Student: An arginine stands out on a strand of our target, the copper chaperone PCu(A)C from Alcaligenaceae, beside a proline-rich loop. How does the 64-residue minibinder meet this site?

Target: MKKFTLVAALALGASLAFSAQAHNHGHHMAQQDAPDMSKAKVSDTISVSGCWIRAIPAPAPSGGYFVVHNKGDKEVKLQAAASSAYKMVMLHQTTQKDGMSKMSETHDIAIAAGGELEFKPGGYHAMLELGEKAPAVGDKVDLDLLFDNGEKASVQCEVKPANTRIN

Starting binder: GFSVTFPFDSEGGTLRENLINLGWQLEETLSKILEADDEETERKVKIAEEAYEKTLKEILEAHQ

Structure prediction before any mutation:
Amino acid sequence: MKKFTLVAALALGASLAFSAQAHNHGHHMAQQDAPDMSKAKVSDTISVSGCWIRAIPAPAPSGGYFVVHNKGDKEVKLQAAASSAYKMVMLHQTTQKDGMSKMSETHDIAIAAGGELEFKPGGYHAMLELGEKAPAVGDKVDLDLLFDNGEKASVQCEVKPANTRIN
Amino acid sequence: GFSVTFPFDSEGGTLRENLINLGWQLEETLSKILEADDEETERKVKIAEEAYEKTLKEILEAHQ
Repeated sequence: MKKFTLVAALALGASLAFSAQAHNHGHHMAQQDAPDMSKAKVSDTISVSGCWIRAIPAPAPSGGYFVVHNKGDKEVKLQAAASSAYKMVMLHQTTQKDGMSKMSETHDIAIAAGGELEFKPGGYHAMLELGEKAPAVGDKVDLDLLFDNGEKASVQCEVKPANTRIN
Repeated sequence: GFSVTFPFDSEGGTLRENLINLGWQLEETLSKILEADDEETERKVKIAEEAYEKTLKEILEAHQ
């Protein structure tokens, strides 16, 4: 008898149980997926500049690019981002695996004291997932960043055509 | 010449994951083309956008 039945039994047992546990607690999605910025203090030492969004044709998310500046005397870590114009903002880092680009969701992105961190292709980046409406090219949309010290920094980002050149 | 393909995981990826990865692959490719900014830039952008639309259709068909 061939071993095909072993493969089928293995696949059923592991995958189904794991998925059911994660989603049957249900309250992860009923709790806000977007970070709660309402209690964060506006930072005096952290700022964001140069924000623009490449409008990728729907339905794929658009990429966001910006620079985080930390003028404080302590390292801070970027934990989350949100925009009222998008369903969700995801923070990712690009990696290469088996000739494929692979994004990994990233949390707690460190910005050194007195330093800065550029979000750009090939490194850290924001992906802005569309809700019901896609922002139009030329729109200015808010982006809020939440840091591990309880502070936030805000910037307006211009939505630009997908073929926008970088000067 | 110049060509673009955008692989995706048709067996293991969810629709959302595949769309996120597709969007990022186009982002990365466009950024490289536009940063180089040579006399073939507009042709290369069009090829990348066509590859995006082709792969998008394949992803959507895989997840009907």

Tutor: Every structure and binding outcome here comes from computational prediction rather than measurement. That arginine, target Arg54, pairs with Glu27 on the binder's first helix, while the second helix lies against the loop. Each mutant is compared with the template, the best design so far.

Student: True or false: relative to the starting template, R16E would favor binding.

Tutor: False; it is predicted to disfavor binding strongly. Arg16, on the binder's first helix, forms a salt bridge with target Glu129. Glutamate puts like charges together, probably repelling them, and the pose shifts.

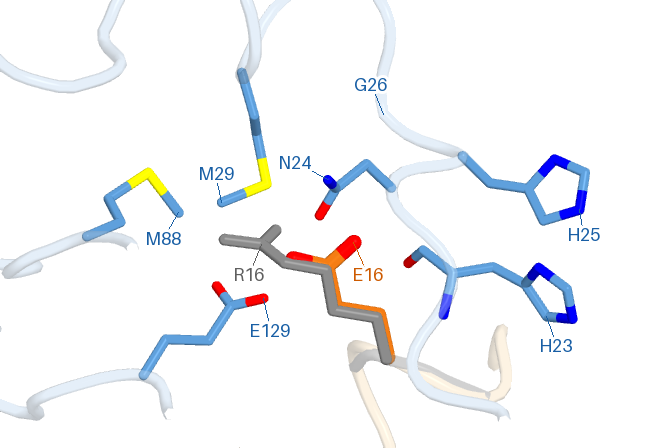
R16E near target Glu129 and Met88, with the old binder laid onto the new pose, the old side chain gray, the new orange and target residues blue. Here and below, any dashes link polar atoms that lie close in one sampled model; the description keeps to bonds found in a majority of the models.

Student: True or false: N21F with Y52W makes a weaker binder.

Tutor: True, predicted binding weakens. On the second helix, Trp52 keeps tyrosine's packing against target Ile56, Pro57 and Ala60 but loses its hydrogen bond to the Pro57 backbone. Binder position 21, on the first helix, only grazes the target either way. The lost bond may matter, but neither swap is isolated.

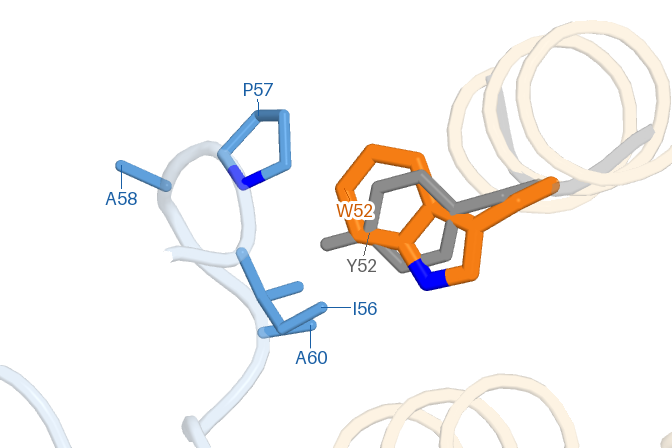
Y52W beside target Ile56, Pro57 and Ala60, with the old binder laid onto the new pose.

Student: Is P7D bad news for binding?

Tutor: No, the prediction is good news, and this becomes the template. The binder's loop proline has no steady contact, and aspartate merely brushes target Leu10, which explains little. In the shifted pose, binder Tyr52 gains a hydrogen bond to the backbone of target Ala60, so the benefit may be indirect.

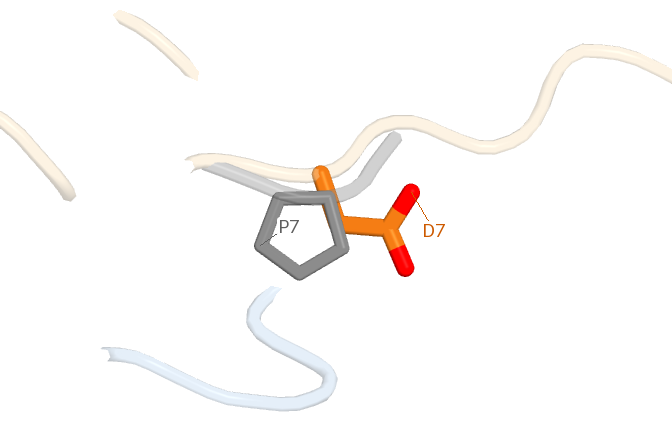
P7D, with the old binder laid onto the new pose and no target residue near enough to draw.

Student: Would the Y52R mutant outcompete the template?

Tutor: No, it is expected to lose badly. Arginine still bonds to the backbone of target Pro57 but gives up both packing and bonding at Ala60. Taken with the tryptophan mutant, this suggests the target loop suits tyrosine's combination of ring and hydroxyl.

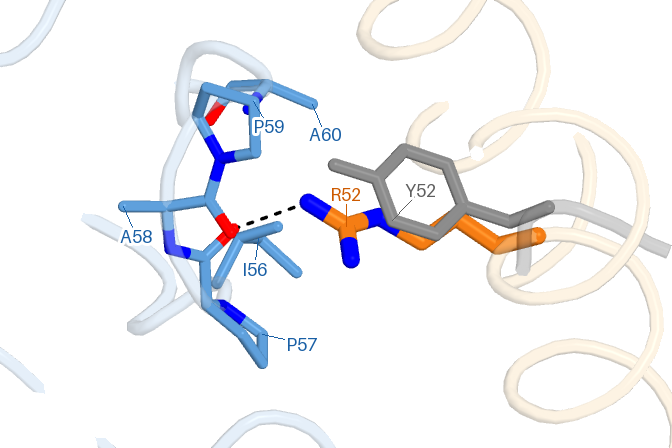
Y52R beside target Pro57 and Ala60.

Student: True or false: S31T would favor binding over the template.

Tutor: False; computed binding is about the same, so the template stays. Both small hydroxyl side chains rest against target Pro121 from the first helix, and the extra methyl seems to add little.

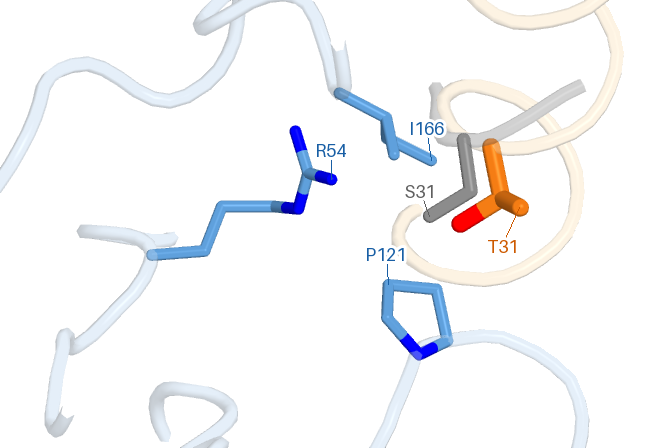
S31T near target Arg54 and Pro121.

Student: True or false: V45M weakens the binder.

Tutor: True, it is modelled as weaker. Val45, on the binder's second helix, scarcely reaches target Asn163, whereas the longer methionine packs against it and the pose shifts. That added contact doesn't explain the loss.

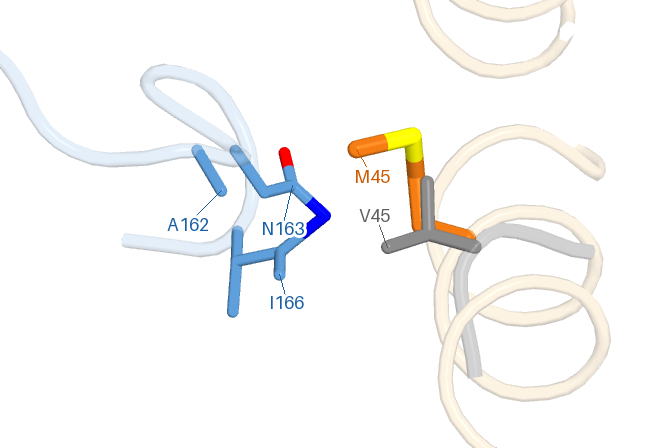
V45M near target Ala162 and Asn163.

Student: Is L56N bad news for binding?

Tutor: Yes, very bad in the prediction. Leu56, on the binder's second helix, sits against target Pro59. Asparagine keeps that contact and even hydrogen-bonds to the backbone of target Ala58, but a polar amide, costly to strip of water, is probably a poor substitute for leucine against a proline ring.

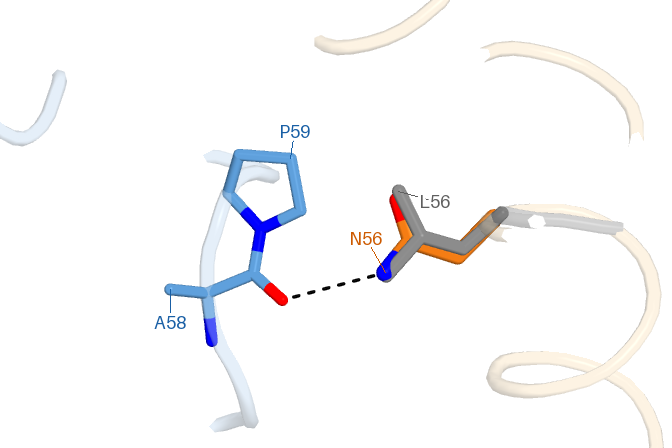
L56N beside target Ala58 and Pro59, with the old binder laid onto the new pose.

Student: Would L30V outcompete the template?

Tutor: No, it is predicted to fall far behind. Leu30, on the binder's first helix, nestles against target Ala162, while valine only skims it and target Arg54. Both side chains are hydrophobic, so reach seems to matter.

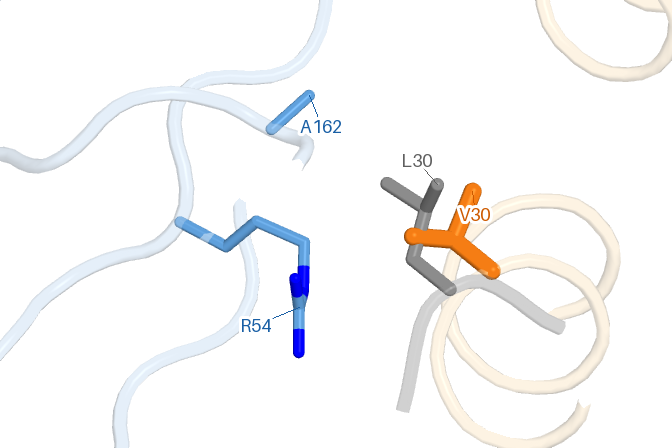
L30V near target Arg54 and Ala162.

Student: True or false: relative to the template, L26Y would favor binding.

Tutor: True, predicted binding improves, and L26Y joins P7D in the template. Either side chain meets target Ile56 from the first helix. As the pose shifts, binder Ile20 and Trp24 gain contact with target Met127, though binder Tyr52 loses its bond to target Ala60. The larger ring may seat the helix better.

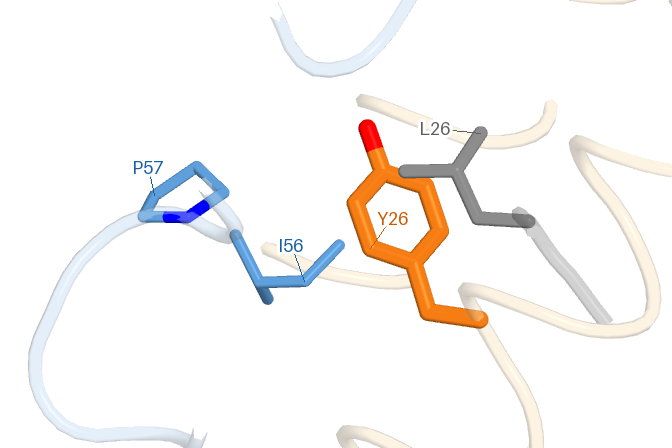
L26Y beside target Ile56 and Pro57.

Student: True or false: T29A makes a weaker binder.

Tutor: False; modelled binding hardly moves, and the swap isn't kept. This first-helix threonine has no steady partner. Alanine meets target Phe18, and the binder's N-terminus picks up contacts nearby, without evident benefit.

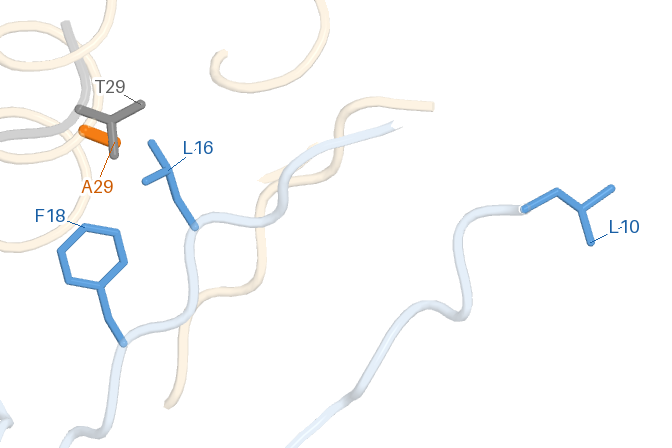
T29A near target Leu16 and Phe18.

Student: Is E27P with D37Q bad news for binding?

Tutor: Yes, the predicted loss is large. In the template, binder Glu27 lies against target Arg54 and hydrogen-bonds to target Tyr65, while binder loop residue Asp37 forms a salt bridge with target Arg165. The mutant cannot be placed reliably, so its contacts are unknown. Proline may disrupt the helix and glutamine removes a charge; either could be responsible.

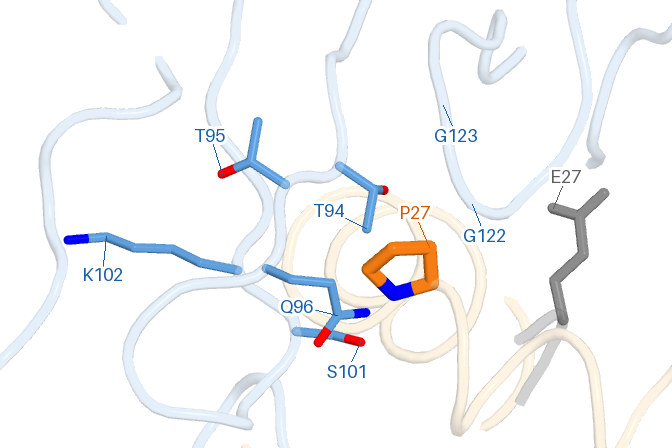
E27P, with the mutant laid onto the template's pose, near target Thr94, Ser101 and Gly122.

Student: Would K32R outcompete the template?

Tutor: Plausibly not; they look evenly matched in the prediction, so lysine stays. From the first helix, lysine only brushes target Ser101. Arginine keeps the charge and adds just a glancing touch on target Phe18.

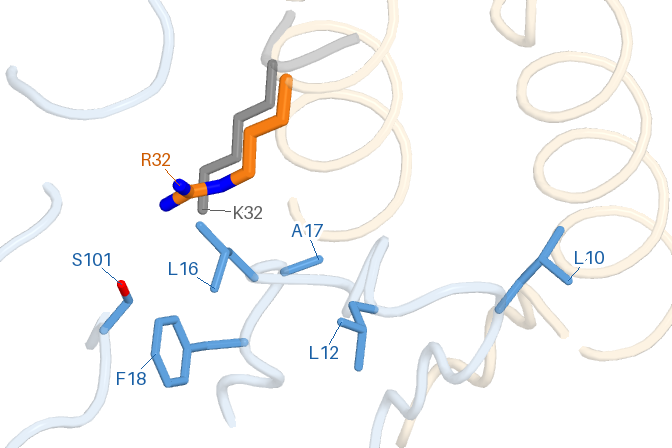
K32R near target Phe18 and Ser101.

Student: True or false: D7V with E27S would favor binding over the template.

Tutor: True, computed binding improves, and both swaps are carried forward. Where binder Asp7 only grazes target Phe18, valine packs against the target's Thr5, Val7, Phe18 and Ala20, a largely nonpolar patch that plausibly suits it. Binder Ser27 loses glutamate's hydrogen bond to target Tyr65 and most of its packing, while binder Trp24 gains target Phe18 and Thr94. Glutamate is evidently dispensable in this pairing, but neither swap can take sole credit.

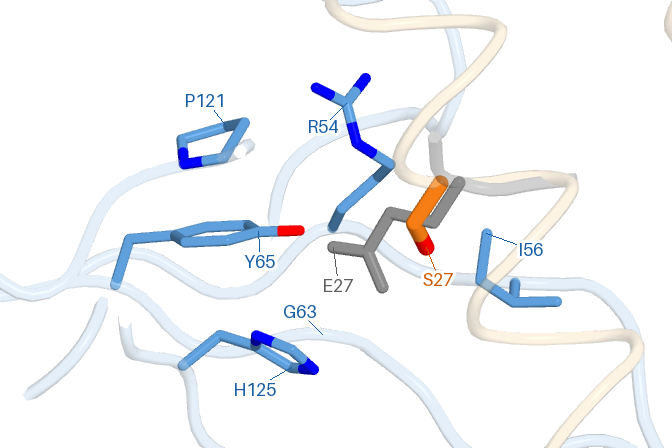
E27S near target Arg54, Tyr65 and Pro121.

Student: True or false: T5G weakens the binder.

Tutor: False; expected binding barely shifts, and the template stands. Threonine and glycine in this binder loop both just skim the target around its Val7, so there seems little to lose.

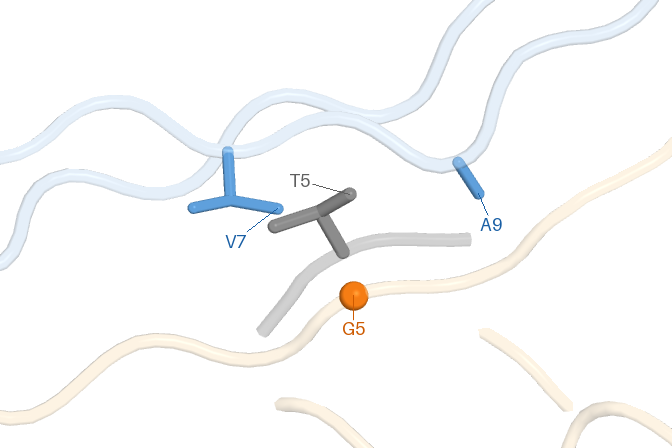
T5G near target Val7 and Ala9.

Student: Is E17D bad news for binding?

Tutor: Neither good nor bad, by the prediction, so glutamate stays. On the first helix, the shorter aspartate still leans on target Met29 but loses the hydrogen bond to its backbone, which apparently contributes little.

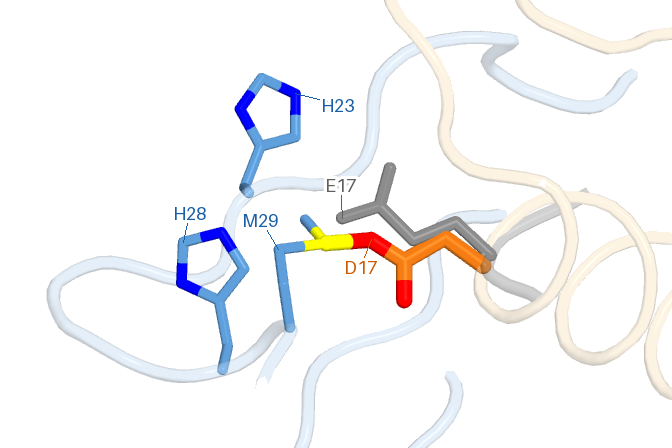
E17D near target His28 and Met29.

Student: Would E28K with L34Y outcompete the template?

Tutor: No, it is expected to lose by a wide margin. Both swaps lie on the first helix. Binder Glu28 contacts target Phe18 and Thr94 and hydrogen-bonds to the Gly122 backbone; lysine loses all of that. Binder Tyr34 keeps leucine's contacts with target Asn163 and Arg165, adding Thr164 and a bond to the Asn163 backbone. Those additions don't rescue the pair, and the bulkier ring could itself carry a cost.

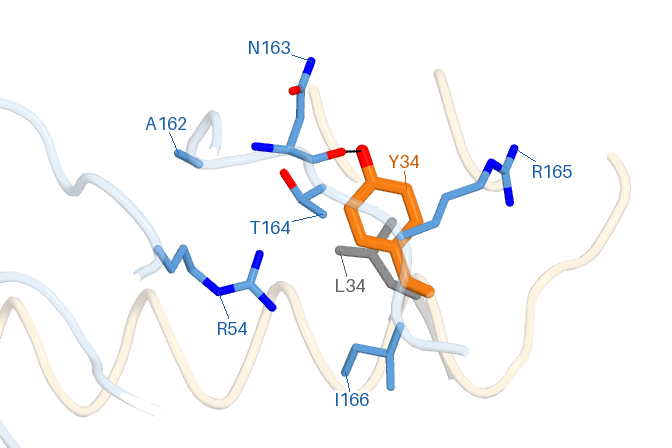
L34Y beside target Asn163, Thr164 and Arg165.

Student: True or false: E11K with E28K would favor binding over the template.

Tutor: False; it is predicted to disfavor binding. Binder loop residue Glu11 hardly reaches target Lys3, and its replacement has no steady contact. Binder Lys28 again forfeits glutamate's contacts, and binder Phe6 and Val7 again come off target Phe18. That makes E28K the common suspect, though it never appears alone.

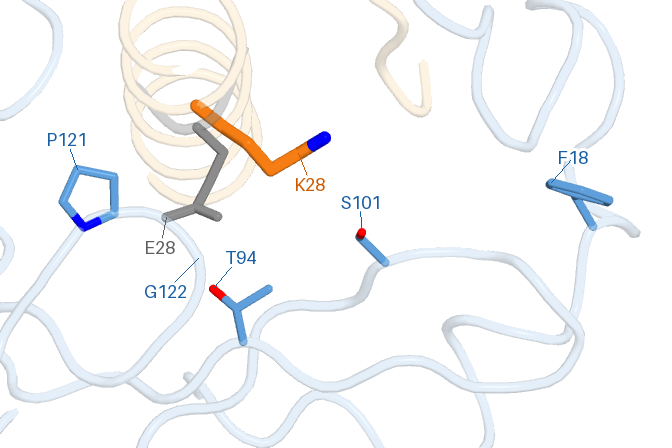
E28K near target Phe18, Thr94 and Gly122.

Student: Which design is best overall?

Tutor: The one carrying P7V, L26Y and E27S relative to the start. It is predicted to bind far better than the starting binder, with a confidently modelled interface.

Final binder: GFSVTFVFDSEGGTLRENLINLGWQYSETLSKILEADDEETERKVKIAEEAYEKTLKEILEAHQ

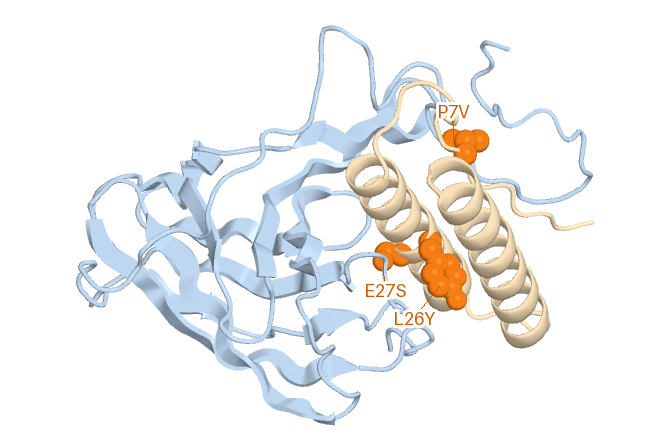
The final complex, with the target pale blue, the binder pale orange and the side chains changed by P7V, L26Y and E27S as orange spheres.

Student: So what does this target want from a binder?

Tutor: The predictions favor a positive charge at binder position 16 facing target Glu129, leucine's reach at 30 toward target Ala162, and tyrosines at 26 and 52 with leucine at 56 along the target's proline-rich loop. On the less certain evidence of paired swaps, they favor nonpolar valine at 7 together with small serine at 27, and glutamate at 28 by the backbone of target Gly122. Binder Ile20 and Trp24 cover target methionines, though no swap tests them.

They disfavor a negative charge at 16, a shorter side chain at 30, methionine at 45, arginine at 52 and a polar amide at 56, and possibly proline at 27, lysine at 28 and tryptophan at 52. An extra contact alone is no promise of better predicted binding.